# Nanobody substitutions against a HicA family toxin

The target is a viral HicA family toxin from a type II toxin-antitoxin system. The binding site is mostly helical, with contributions from loops and a strand.

Target sequence: MKTDKAIEKMRRNKRNWTIPKLKVIAARCGISCVSNGSTHHVFRLEGVVEHLSIPFNGKDIHPDYITKFLRLIDKATGEK

Starting nanobody: EVQLVESGGGLVQPGGSLRLSCAASGVTGDIVKMGWFRQAPGKGREFVATHVNSSIIRRTNYADSVKGRFTISRDNAGNSVYLQMNSLRAEDTAVYYCLFTVVDDSGYETVYDYWGQGTQVTVSS

Predicted structure:
Amino acid sequence: MKTDKAIEKMRRNKRNWTIPKLKVIAARCGISCVSNGSTHHVFRLEGVVEHLSIPFNGKDIHPDYITKFLRLIDKATGEK
Amino acid sequence: EVQLVESGGGLVQPGGSLRLSCAASGVTGDIVKMGWFRQAPGKGREFVATHVNSSIIRRTNYADSVKGRFTISRDNAGNSVYLQMNSLRAEDTAVYYCLFTVVDDSGYETVYDYWGQGTQVTVSS
Repeated sequence: MKTDKAIEKMRRNKRNWTIPKLKVIAARCGISCVSNGSTHHVFRLEGVVEHLSIPFNGKDIHPDYITKFLRLIDKATGEK
Repeated sequence: EVQLVESGGGLVQPGGSLRLSCAASGVTGDIVKMGWFRQAPGKGREFVATHVNSSIIRRTNYADSVKGRFTISRDNAGNSVYLQMNSLRAEDTAVYYCLFTVVDDSGYETVYDYWGQGTQVTVSS
């Protein structure tokens, strides 16, 4: 499906991702996203203490956050 | 227009059971998550149970406080979600809200969370 291919593409290239794109991928992986007054976007998996807060910069997301986002996806999908 | 209709709340004695229902109408797009949250007086809204069913994963999660007592389920059409609540305790007293998370894939994909208006559950002698 479209989201499967998006995750695969993200693993290969961590540049040029946006918050709206992450929100869709997160939703299909069961990861919630709450925005703190548009300054930060908090991605959380219910029942898990760790969460990912990505600061809003109006543009692309730094690749380090994409690496962390992929780890959250792995946790959500039962990998490891 | 999306509408969520909750039902099944009420007053029960400790140890009793209730079954909550939440039916959605007007949904366009993929319903990827259904869930139940609750809010007791003077507290914030807390996670109770979620069921995720998407092209990526199928997973059910429960808050530790309700595991083994509550069961989330849905109908085959995917427009209704249920919460079977057994062995009810006074601390389960709260307003229960259903949640549907929908990915709308017309044009730009957008994520929407829809909340019900709540149904009261009271566990009291």

Numbering runs sequentially along each chain, with no antibody scheme. Every structure and binding effect described here is computed, not measured. Each step modifies the parent, the best design so far.

## D30F

Can phenylalanine replace aspartate in CDR1? D30F is computed to be unfavorable. The binder's Asp30 forms a salt bridge with target Arg28, while Phe30 finds no lasting contact. The lost charge pair probably explains the cost.

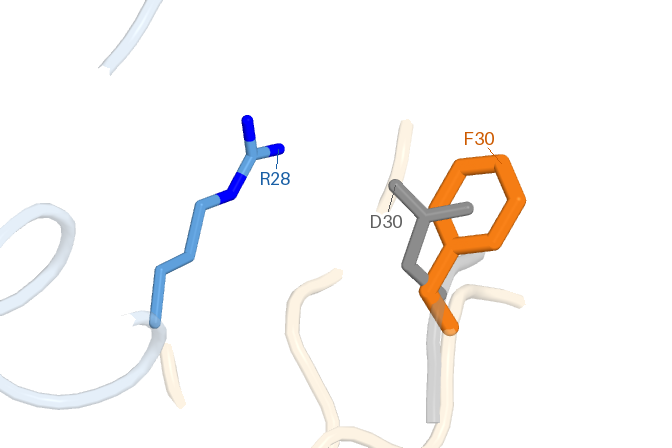
D30F is shown near target Arg28, with the old side chain gray, the new one orange and target residues blue. Dashes in these pictures mark polar contacts in a single prediction; the text goes by what most predictions agree on, which may be fewer bonds.

## S54Q/E109M

What follows from changing CDR2 and CDR3 together? S54Q/E109M is computed to be unfavorable. Met109 keeps the contact with target Val24 but, being neutral, loses Glu109's salt bridge to Arg28. Gln54 hydrogen-bonds to that arginine, replacing Ser54's bond to its backbone. Either change could be responsible.

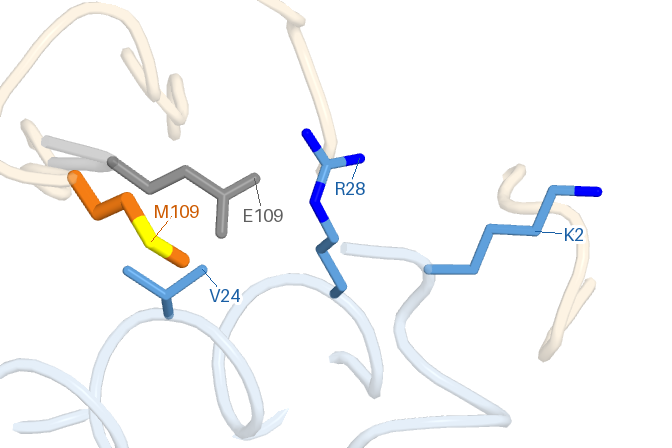
E109M is shown with target Lys2, Val24 and Arg28.

## T101I/V111I

How do two isoleucines fare in CDR3? The computed effect of T101I/V111I is unfavorable. Position 101 loses its faint contact with target Ala27, while Ile111 meets Lys23, Val24 and Ala27 just as valine does. Binder Ile56 also loses target Asp4 and Arg28, suggesting a shifted fit.

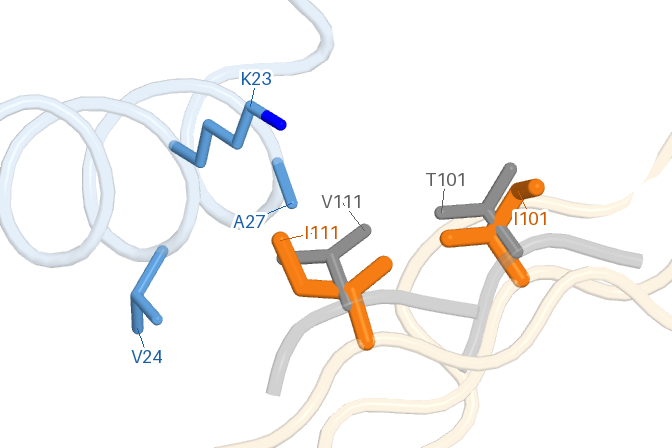
V111I and T101I are shown with target Lys23, Val24 and Ala27.

## V111I

And V111I alone? It is computed to be unfavorable. The CDR3 residue keeps its helical partners, but binder Ile56 again parts from target Arg28. The extra carbon may be hard to accommodate where valine already fits.

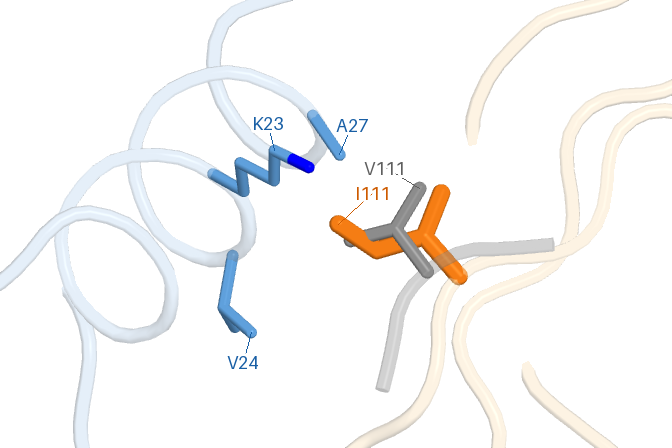
V111I is shown with target Lys23, Val24 and Ala27.

## D30S/S55A/I57W

What if two small residues and a tryptophan enter CDR1 and CDR2? D30S/S55A/I57W is computed to be unfavorable. Ser30 only grazes target Arg28, forfeiting the salt bridge, and Ala55 loses serine's light touch there. Trp57 retains target Cys29 and Thr77. The missing charge is a plausible cause, though not isolated.

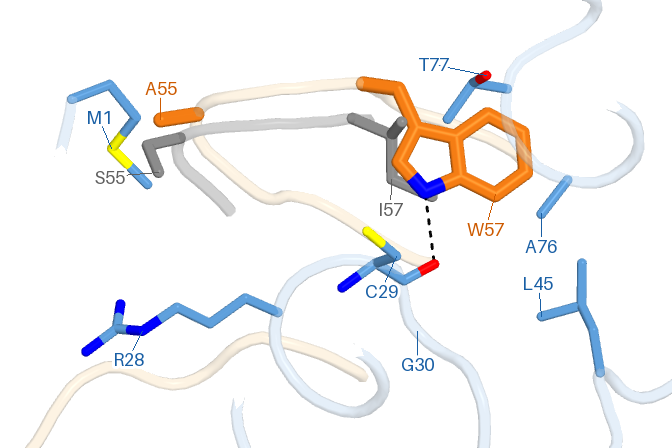
I57W and S55A are shown with target residues including Arg28, Cys29 and Thr77.

## S55R/V103Y

Is there room for larger residues in CDR2 and CDR3? S55R/V103Y is computed to be strongly unfavorable. Val103 rests against target Arg28, whereas Tyr103 merely brushes it and Val24. Arg55 finds no stable partner, and binder Asp30 loses its salt bridge. The bulky ring may disturb the fit around Arg28.

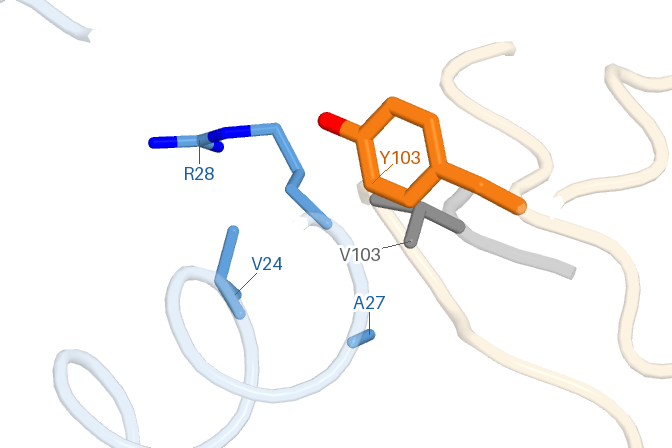
V103Y is shown with target Val24, Ala27 and Arg28.

## M34T/S55R

What about that CDR2 arginine with threonine in CDR1? M34T/S55R is computed to be favorable and becomes the parent. Where Ser55 only skims target Arg28, Arg55 lies against it and forms a salt bridge with target Asp4, which may outweigh the repulsion between the arginines. Position 34 has no steady target contact before or after, but an indirect contribution remains possible.

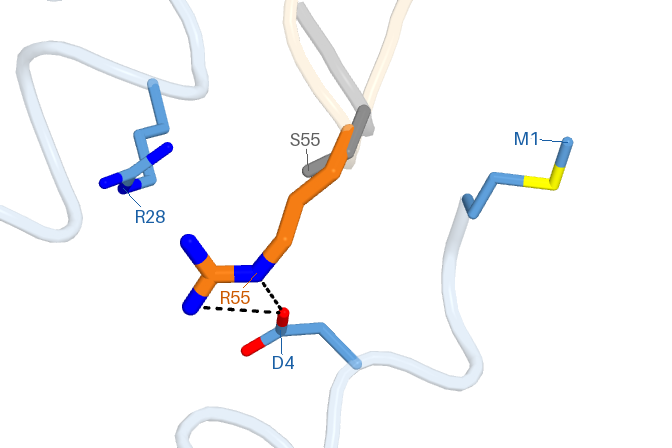
S55R is shown with target Met1, Asp4 and Arg28.

## V32I/I56M

Do hydrophobic swaps suit CDR1 and CDR2? Here the computed result is strongly unfavorable. Ile32 adds target Arg28 to valine's contact with Ala27. Met56 keeps target Asp4 and Cys29 but exchanges Ile7 and Arg28 for Thr3, and binder Arg55 loses its salt bridge. The unbranched methionine may anchor the loop less well.

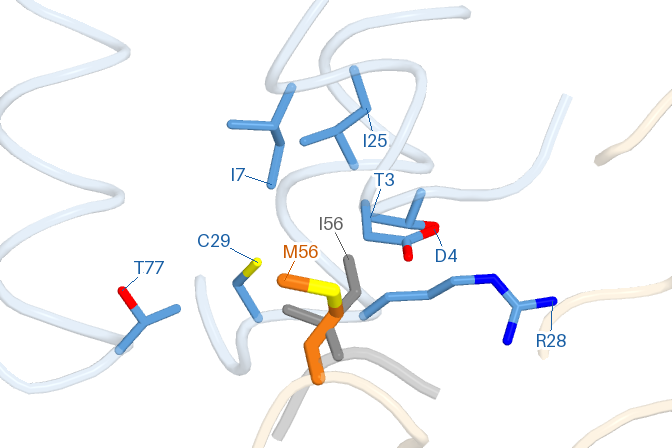
I56M is shown with target residues including Thr3, Asp4, Ile7, Arg28 and Cys29.

## K33Q/S54A/I57A

What happens with glutamine in CDR1 and two alanines in CDR2? K33Q/S54A/I57A is computed to be strongly unfavorable, with no reliable placement of the nanobody. In the parent, Lys33 pairs with target Glu46, Ser54 hydrogen-bonds to the Arg28 backbone, and Ile57 touches Cys29 and Thr77. The substitutions remove charge, hydroxyl and bulk at once, so their effects cannot be separated.

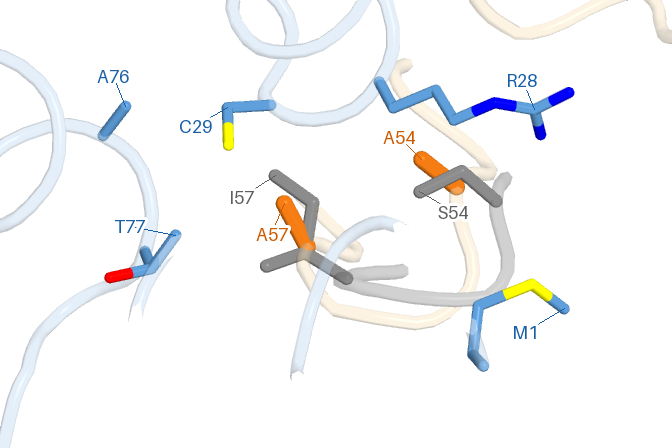
I57A and S54A are shown with target residues including Arg28, Cys29 and Thr77.

## K33M/S54M/R59N

Can methionines and an asparagine serve in these loops? This set is computed to be strongly unfavorable, and the binding position is again uncertain. Methionine offers neither Lys33's charge nor Ser54's hydroxyl, and Asn59 may be too short to reach the backbone of target Ala76 as Arg59 does.

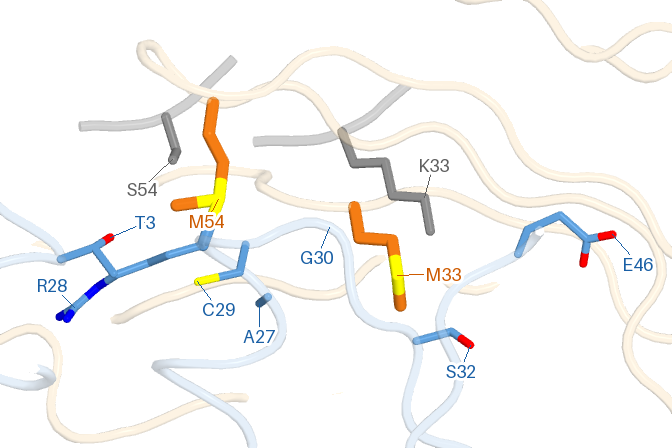
S54M and K33M are shown with target residues including Arg28, Gly30 and Glu46.

## V111I

How does V111I behave in the current parent? Its computed effect is strongly unfavorable. Ile111 still meets target Lys23, Val24 and Ala27, so the contacts do not explain the large penalty.

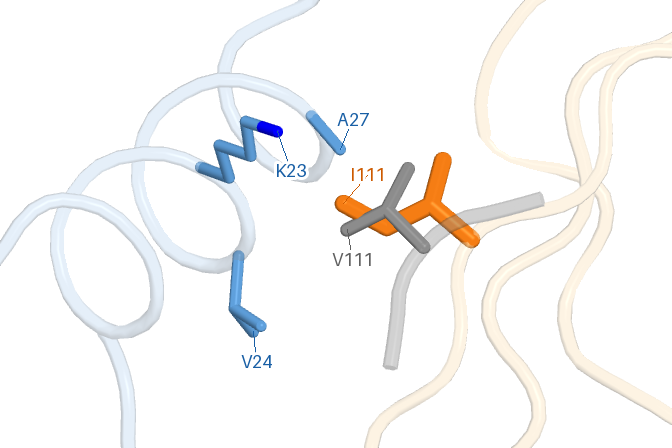
V111I is shown beside target Lys23, Val24 and Ala27.

## I57L

Does moving a side-chain branch in CDR2 matter? I57L is computed to be favorable and is carried forward. Leu57 keeps target Cys29 and gives up Thr77. No new contact accounts for the gain; leucine's shape may simply suit the loop better.

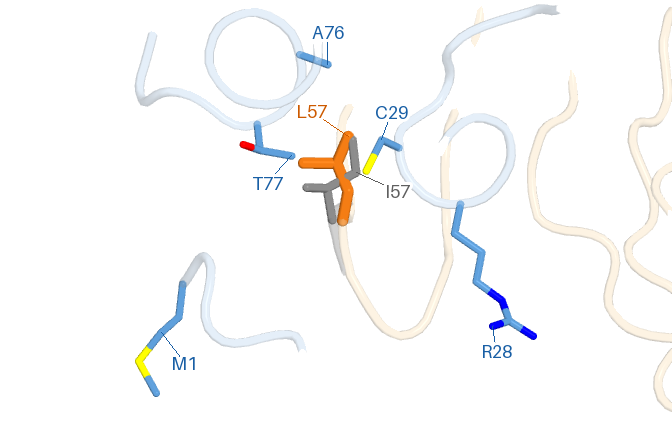
I57L is shown with target residues including Cys29, Ala76 and Thr77.

## I56L

What does the same swap do next door? I56L is computed to be strongly unfavorable. Ile56 touches target Asp4, Ile7, Arg28 and Cys29, while Leu56 reaches only Thr3 and Asp4. Although binder Asp30 regains its salt bridge, the result suggests that isoleucine's shape matters in this niche.

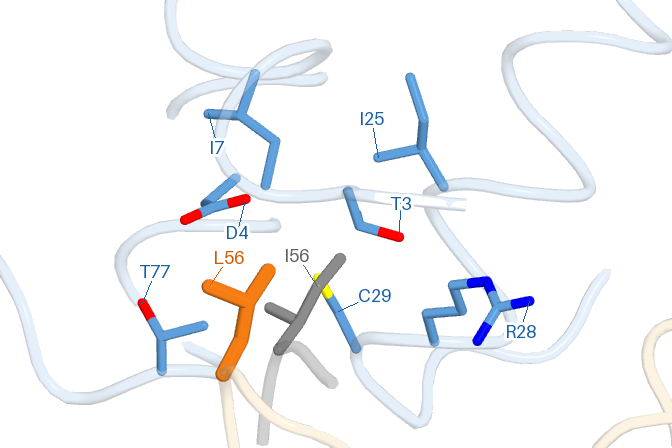
I56L is shown with target residues including Thr3, Asp4, Ile7, Arg28 and Cys29.

## R58E/V103I/D104E

What comes of a CDR2 charge reversal with two conservative CDR3 changes? R58E/V103I/D104E is computed to be favorable, giving a new parent. Ile103 lies against target Arg28 as valine does, and positions 58 and 104 have no steady target contact in either form. Snugger packing or altered overall charge could help, but the contacts single out no cause.

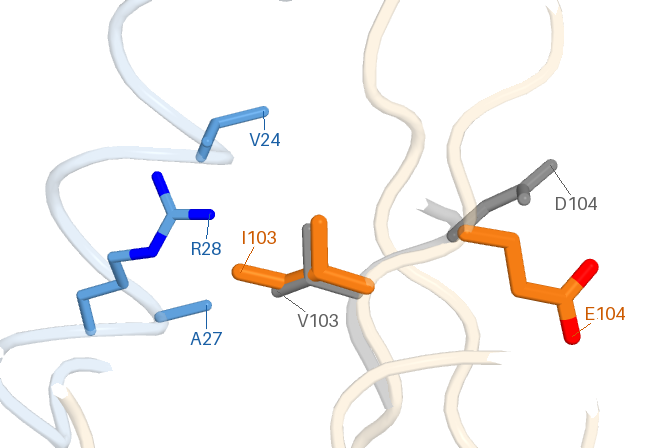
V103I and D104E are shown with target Val24, Ala27 and Arg28.

## R55A/I56L

How do alanine and leucine fare together in CDR2? The pair is computed to be unfavorable. Ala55 removes the like-charge encounter with target Arg28, but also the packing there and the salt bridge to Asp4. Leu56 again loses target Arg28 and Cys29. Both substitutions may contribute.

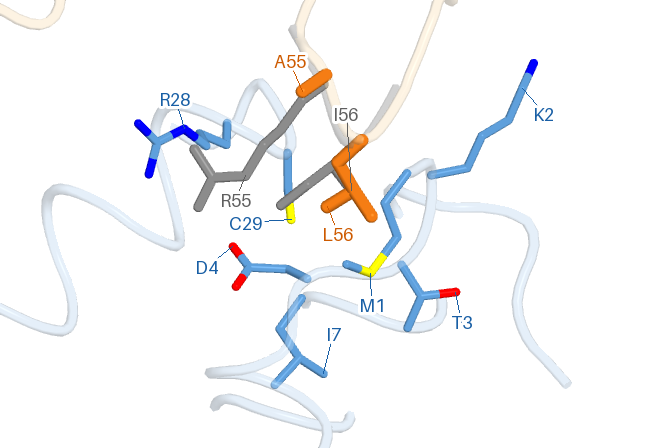
I56L and R55A are shown with target residues including Thr3, Asp4, Arg28 and Cys29.

## V52H/R55Y

Are aromatic rings suited to CDR2? V52H/R55Y is computed to be unfavorable. His52 keeps valine's contact with target Gly30 and adds a hydrogen bond to Glu46, while framework Phe37 loses that glutamate. Tyr55 replaces the salt bridge to target Asp4 with a hydrogen bond, possibly a poorer match for the charge.

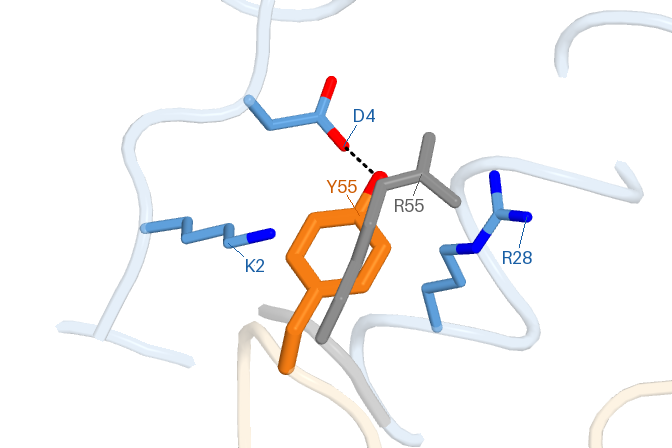
R55Y is shown with target Lys2, Asp4 and Arg28.

## L57R/I103L

What about arginine in CDR2 with leucine in CDR3? L57R/I103L is computed to be strongly unfavorable. Arg57 leaves target Cys29 and hydrogen-bonds to the Thr77 backbone, while Leu103 touches target Val24 as well as Arg28. Binder Arg55 loses its salt bridge and Ile56 loses target Cys29, suggesting that CDR2 is displaced.

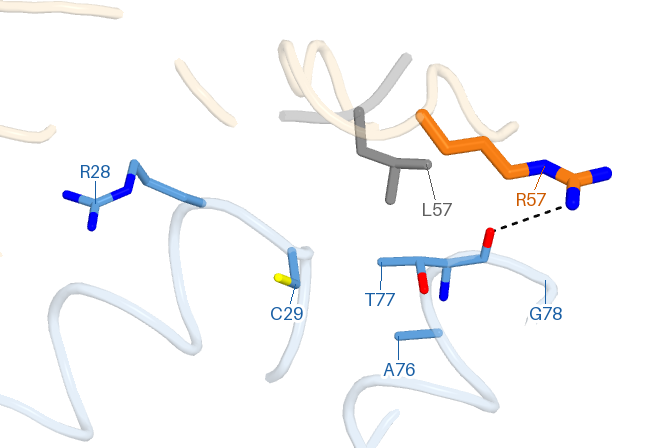
L57R is shown with target residues including Cys29, Ala76 and Thr77.

## V52S

Can serine stand in for valine in CDR2? V52S is computed to be strongly unfavorable. Val52 sits against target Gly30, which Ser52 scarcely reaches. Glycine has no side chain, so the binder probably must supply the bulk here.

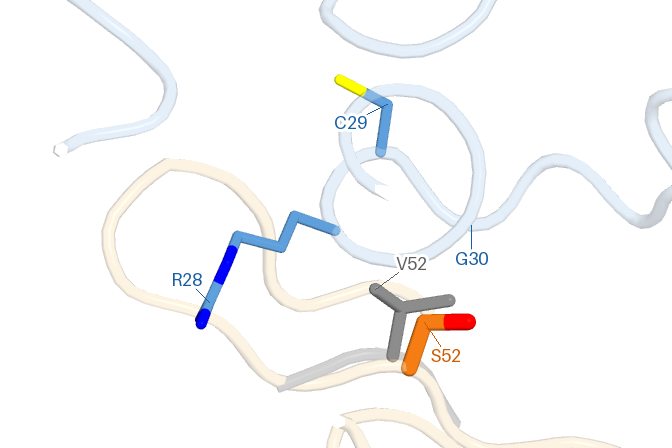
V52S is shown with target Arg28, Cys29 and Gly30.

## The resulting design

The best design carries M34T/S55R/I57L/R58E/V103I/D104E. It is computed to be far more favorable than the start, with a confidently predicted interface.

Final sequence: EVQLVESGGGLVQPGGSLRLSCAASGVTGDIVKTGWFRQAPGKGREFVATHVNSRILERTNYADSVKGRFTISRDNAGNSVYLQMNSLRAEDTAVYYCLFTVIEDSGYETVYDYWGQGTQVTVSS

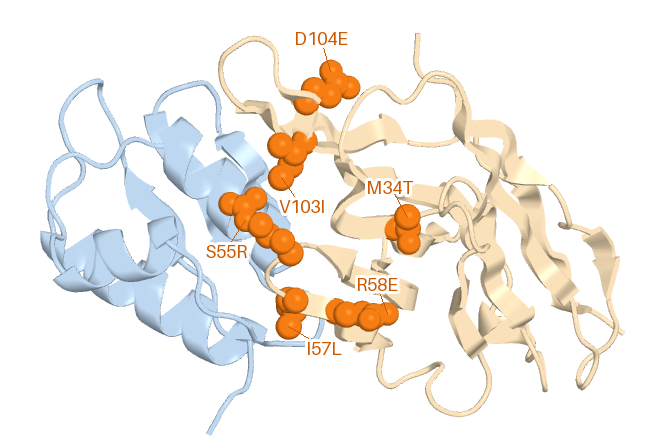
The final complex is shown with the target pale blue, the binder pale orange and side chains that differ from the start as orange spheres.

## What this target wants

The predictions favor surrounding target Arg28 with complementary groups: binder Glu109 for its charge, Ser54 for its backbone, and Ile56 and Ile103 for packing. On either side, binder Arg55 pairs with target Asp4 and Lys33 with Glu46, while Arg59 reaches the backbone of target Ala76.

They also favor closely fitted nonpolar side chains: binder Val52 against target Gly30, Ile56 and Leu57 against Cys29, and Val32 and Val111 along the helix bearing Ala27. Framework Phe37 and Phe47 cover target Glu46.

The clearest changes to avoid in the binder are leucine at 56, serine at 52, isoleucine at 111 and phenylalanine at 30, each computed to be unfavorable alone. Removing the charged partners or putting tyrosine at 103 also looks risky, though that evidence comes from combined substitutions.